# Mutating a nanobody against a phasin protein

The target is a phasin protein, or possibly one domain of it: MALDLTHTASIFKTDILSAVKNVTSKDLPAAAGFAQSQLQSLAQQSALVAGMIEANAFTPAEQIFYLDGLEQMAKGFAQTVIQVIEIEIEKLINAVVSAIYDAINSVAGVALVAPRVTA

The binder is a nanobody that starts as: QVQLVESGGGLVQAGGSLRLSCAASGRTLDDYAIGWFRQAQGKEREFVATIVWYDGKTYYTNSVKGRFTISRDDATNTVYLQMNSLKPEDTAIYYCAALEITRSGIRVTADTMDYWGQGTQVTVSS

The target site combines helical residues (Q63, I64, L67, S98, Y101, D102, N105, S106) with a loop running from V110 to R116. Numbering is sequential along each chain, with no antibody scheme applied. All structures and binding effects here are a model's estimates, not measurements. The parent sequence always means the best design so far.

## I101M

After I101M in the binder's CDR3, how well does it bind?

Prediction: Probably about as well as before. One hydrophobic side chain replaces another, and neither version docks in a reliable pose. I101 stays.

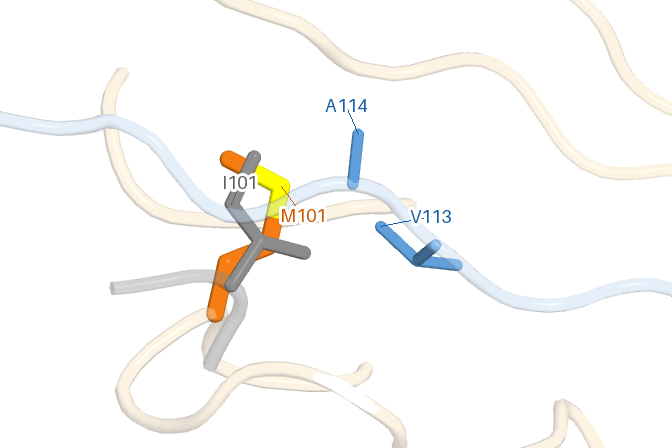
I101M near target V113 and A114, with the old side chain gray, the new one orange and target residues blue. Dashes in these pictures mark polar contacts in a single prediction; a bond that most other predictions lack is treated as absent in the text.

## G105F

Is the G105F variant predicted to bind more strongly?

Prediction: No, it appears to bind more weakly. A bulky ring replaces glycine in CDR3, but with both poses uncertain, no contact explains the loss. G105 stays.

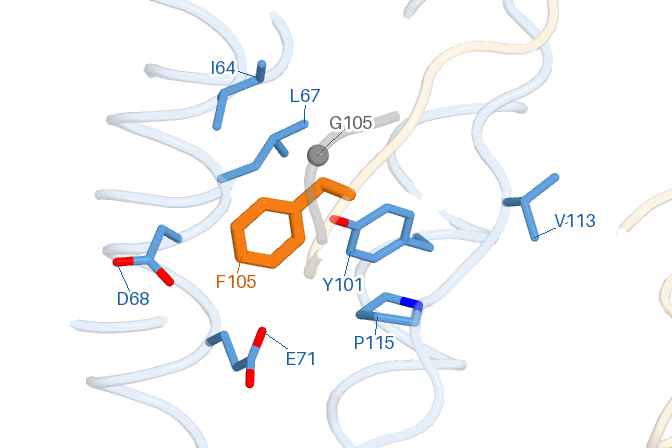
G105F near target I64, L67, Y101 and V113.

## K57E

What happens to binding with K57E?

Prediction: It gets weaker. Reversing this CDR2 charge might repel an acidic target residue, though neither pose is dependable enough to tell. K57 stays.

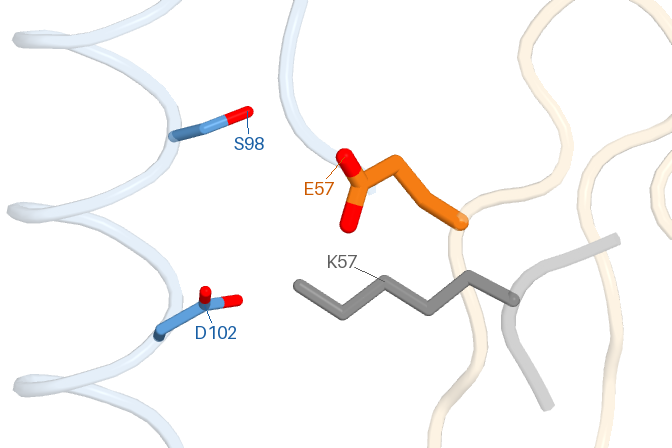
K57E near target S98 and D102.

## G105S

Would one anticipate G105S to bind less well than the parent sequence?

Prediction: No, comparable binding is anticipated. The small polar side chain leaves the docking unresolved and is not kept.

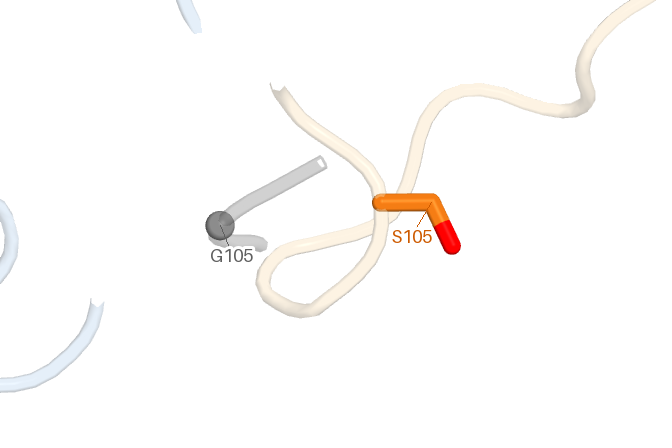
G105S, with the old binder laid onto the new pose and no target residue close enough to draw.

## D30E and G105S

Is pairing D30E with G105S a downgrade?

Prediction: No, essentially a lateral move. The parent has no settled pose. In the variant, E30 in CDR1 only grazes target R116, and S105 makes no lasting contact. Neither mutation is kept.

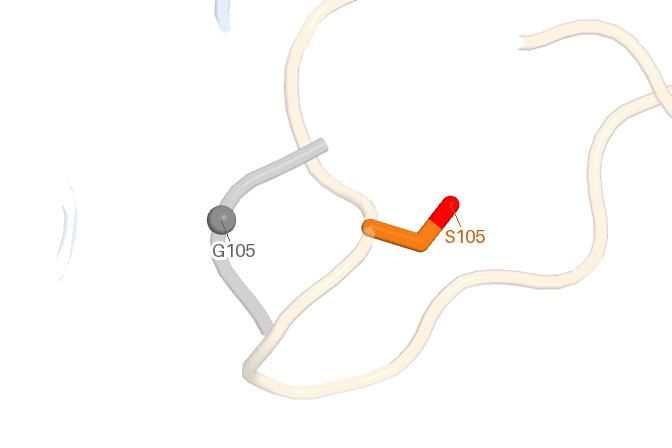
G105S in the double variant, with the old binder laid onto the new pose and no target residue in range.

## R103Y and R107N

After R103Y and R107N, how well does the nanobody bind?

Prediction: Probably far better than before. With these CDR3 arginines replaced, a defined pose emerges. Y103 rests against target I64, while N107 hydrogen-bonds to the backbone of target A111 and packs against L112.

Neutral side chains plausibly suit this largely nonpolar patch better than long, charged ones, though neither mutation can be credited alone. Both enter the parent sequence.

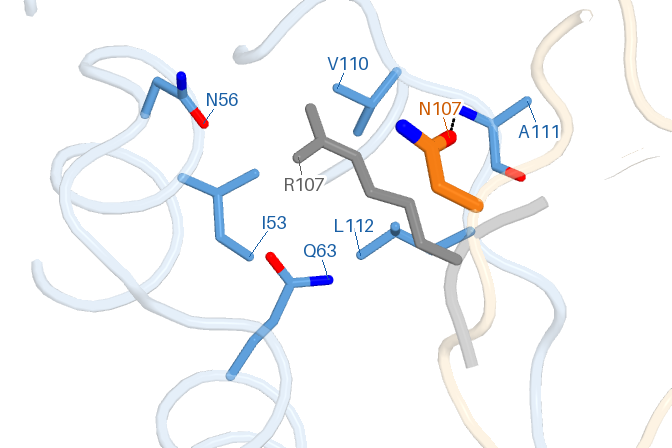
R107N near target Q63, V110, A111 and L112.

## S104P

Is the S104P variant predicted to bind more strongly?

Prediction: Yes, it appears to. Both serine and proline at this CDR3 position lie against target P115. Proline may offer a better nonpolar match while stiffening the loop. P104 is carried forward.

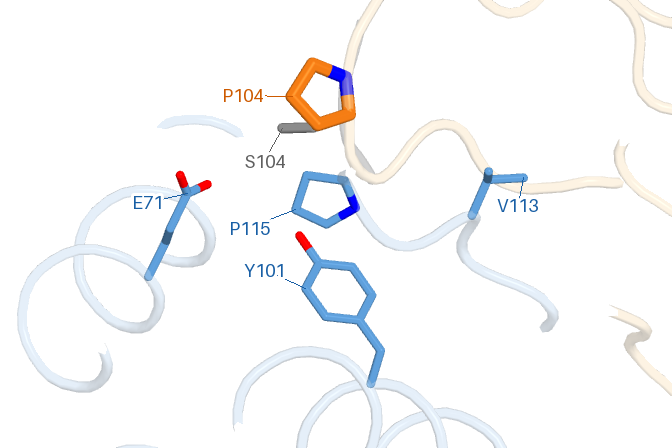
S104P near target Y101, V113 and P115.

## Y59L

What happens to binding with Y59L?

Prediction: It is roughly unchanged. In CDR2, Y59 packs against target V113 and hydrogen-bonds to the backbone of A114. Leucine gives up those contacts and leans on target A111, which may compensate. Y59 stays.

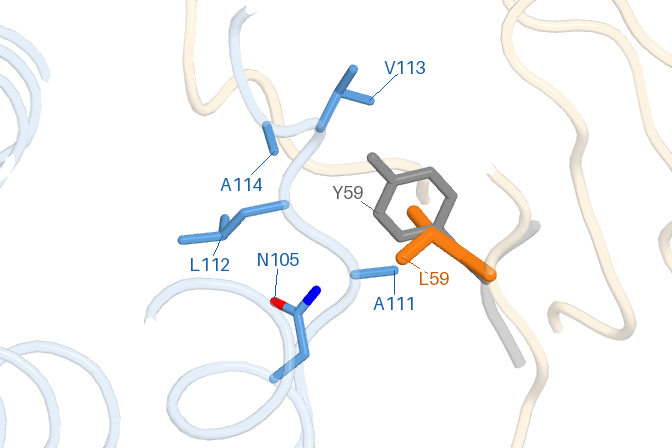
Y59L near target A111, V113 and A114.

## K57R and I106F

Would one anticipate K57R with I106F to bind less well than the parent sequence?

Prediction: Yes, much weaker binding is anticipated. In the parent, K57 hydrogen-bonds to target S98 and forms a salt bridge with D102. I106 in CDR3 packs against target V113 and bonds with it backbone to backbone.

The variant has no trustworthy pose. Either larger side chain could upset the fit, and their effects cannot be separated. Both are discarded.

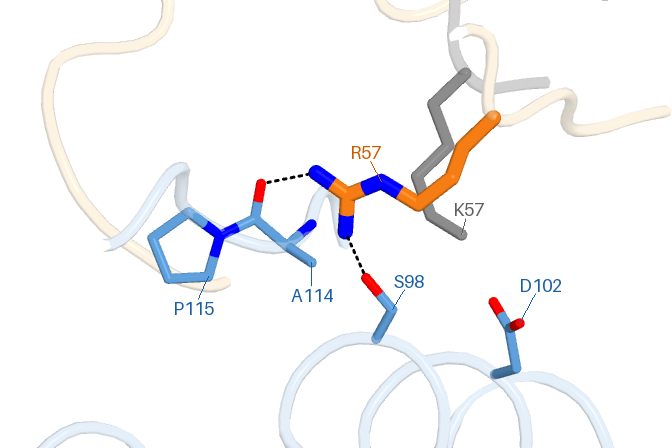
K57R near target S98, D102, A114 and P115.

## Y54D

Should Y54D be considered a downgrade?

Prediction: No, it is about level. Y54 in CDR2 lies against target R116. Aspartate makes no persistent contact despite its complementary charge, but the binder's neighboring D55 now meets R116, perhaps offsetting the loss. Y54 stays.

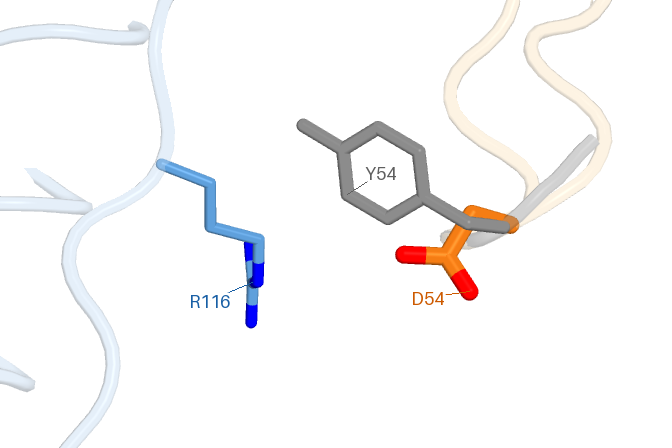
Y54D near target R116.

## K57T

After K57T, how well does the nanobody bind?

Prediction: Probably less well than before. Threonine hydrogen-bonds to target R116 but gives up lysine's links to S98 and D102. Together with K57E, this suggests that the helix favors a long, positive side chain here. K57 stays.

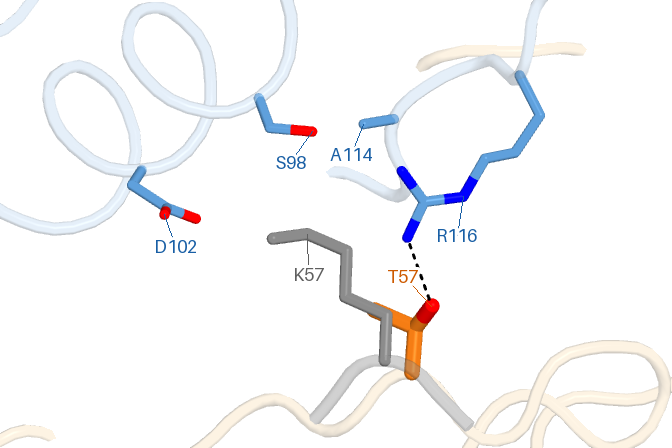
K57T near target S98, D102 and R116.

## N107Y

Is the N107Y variant predicted to bind more strongly?

Prediction: No, it appears weaker. Tyrosine hydrogen-bonds to target Q63 and packs against Q63, V110 and L112, but asparagine's bond to the A111 backbone is gone. That bond may matter more than the extra packing. N107 stays.

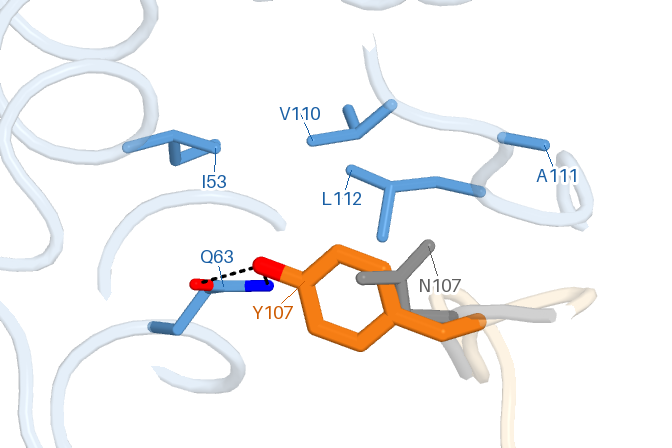
N107Y near target Q63, V110, A111 and L112.

## V108M

What happens to binding with V108M?

Prediction: It improves. Methionine keeps this CDR3 position's backbone hydrogen bond with target A111 and adds packing against A111 and V113. The binder's K57 also gains contact with target A114. The longer, flexible side chain seems to cover nonpolar surface that valine cannot reach. M108 joins the parent sequence.

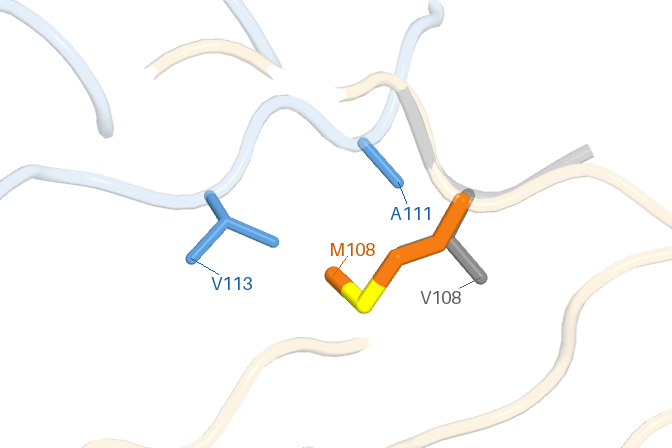
V108M near target A111 and V113.

## G105A

Would one anticipate G105A to bind less well than the parent sequence?

Prediction: Yes, far weaker binding is anticipated. G105 makes a backbone hydrogen bond with target V113, which alanine loses while pressing against target Y101. Binder K57, N62 and I101 also lose their contacts with target A114, S106 and V113, respectively.

Even a methyl group seems enough to displace the docked loop. Serine's earlier neutral result comes from a parent with no settled pose to disturb. G105 stays.

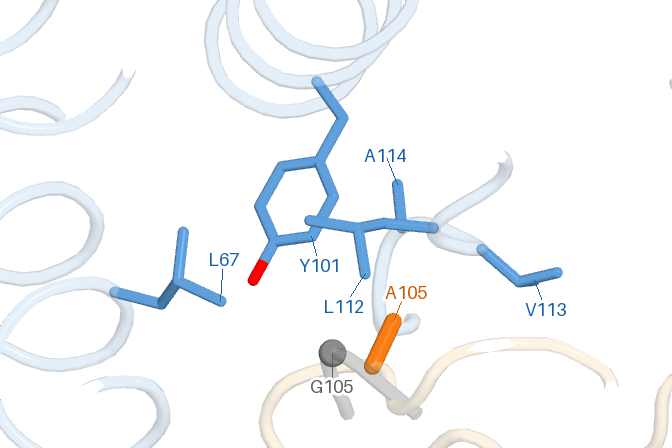
G105A near target L67, Y101 and V113.

## T102P

Is T102P a downgrade from the parent sequence?

Prediction: No, an upgrade. Neither residue at this CDR3 position touches the target consistently, so contacts do not explain the gain. Proline may help hold the loop in its bound shape. P102 is carried forward.

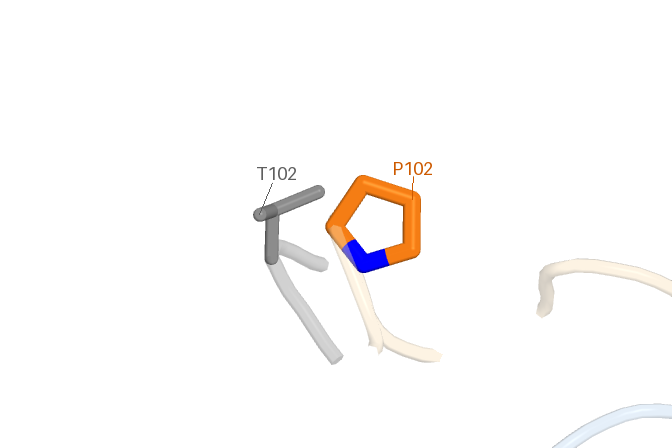
T102P, with no target residue close enough to draw.

## Y54R and G105D

After Y54R and G105D, how well does the nanobody bind?

Prediction: Probably far less well than before. R54 loses tyrosine's contact with target R116. D105 keeps the backbone bond with target V113, packs against L67 and Y101, and hydrogen-bonds to Y101. However, binder K57, I101 and Y103 lose their packing on target A114, V113 and I64, respectively.

Crowding at 105 would fit the alanine result, but placing R54 near the like-charged R116 could also contribute. Neither mutation is kept.

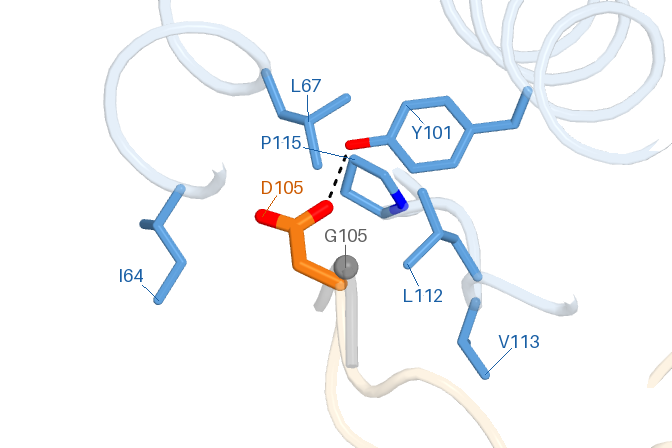
G105D near target I64, L67, Y101 and V113.

## The resulting design

The best design carries T102P, R103Y, S104P, R107N and V108M. It has a confidently modelled interface and is predicted to bind far better than the starting nanobody.

Its sequence is: QVQLVESGGGLVQAGGSLRLSCAASGRTLDDYAIGWFRQAQGKEREFVATIVWYDGKTYYTNSVKGRFTISRDDATNTVYLQMNSLKPEDTAIYYCAALEIPYPGINMTADTMDYWGQGTQVTVSS

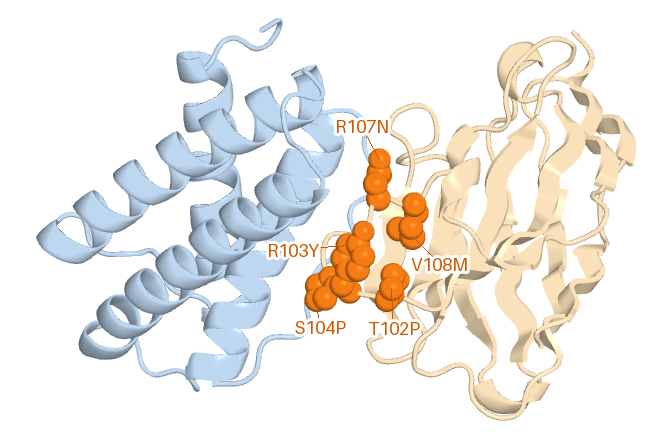
The final complex, with the target pale blue, the binder pale orange and side chains that differ from the start as orange spheres.

## What this target wants from a binder

The predictions favor a CDR3 that pairs with the backbone of the target's loop: binder G105 and I106 bond to V113, and N107 and M108 to A111. Glycine suits 105, a compact neutral hydrogen-bonding side chain suits 107, and a long hydrophobic one suits 108. Around these, binder I101 covers target V113, Y103 covers I64 and P104 covers P115, while proline at 102 may brace the loop.

Outside CDR3, the predictions favor lysine at 57, reaching target S98 and D102. Framework residues F47 and N62 meet target A111 and S106, though neither is varied here. Binder positions 54 and 59 appear more forgiving, tolerating aspartate and leucine, respectively.

The changes to avoid are adding a side chain at 105 in the docked loop, removing the positive charge at 57, placing arginines at both 103 and 107, and enlarging 57 and 106 together. Extra packing is also predicted to be a poor trade when it costs CDR3 a hydrogen bond to the target's backbone.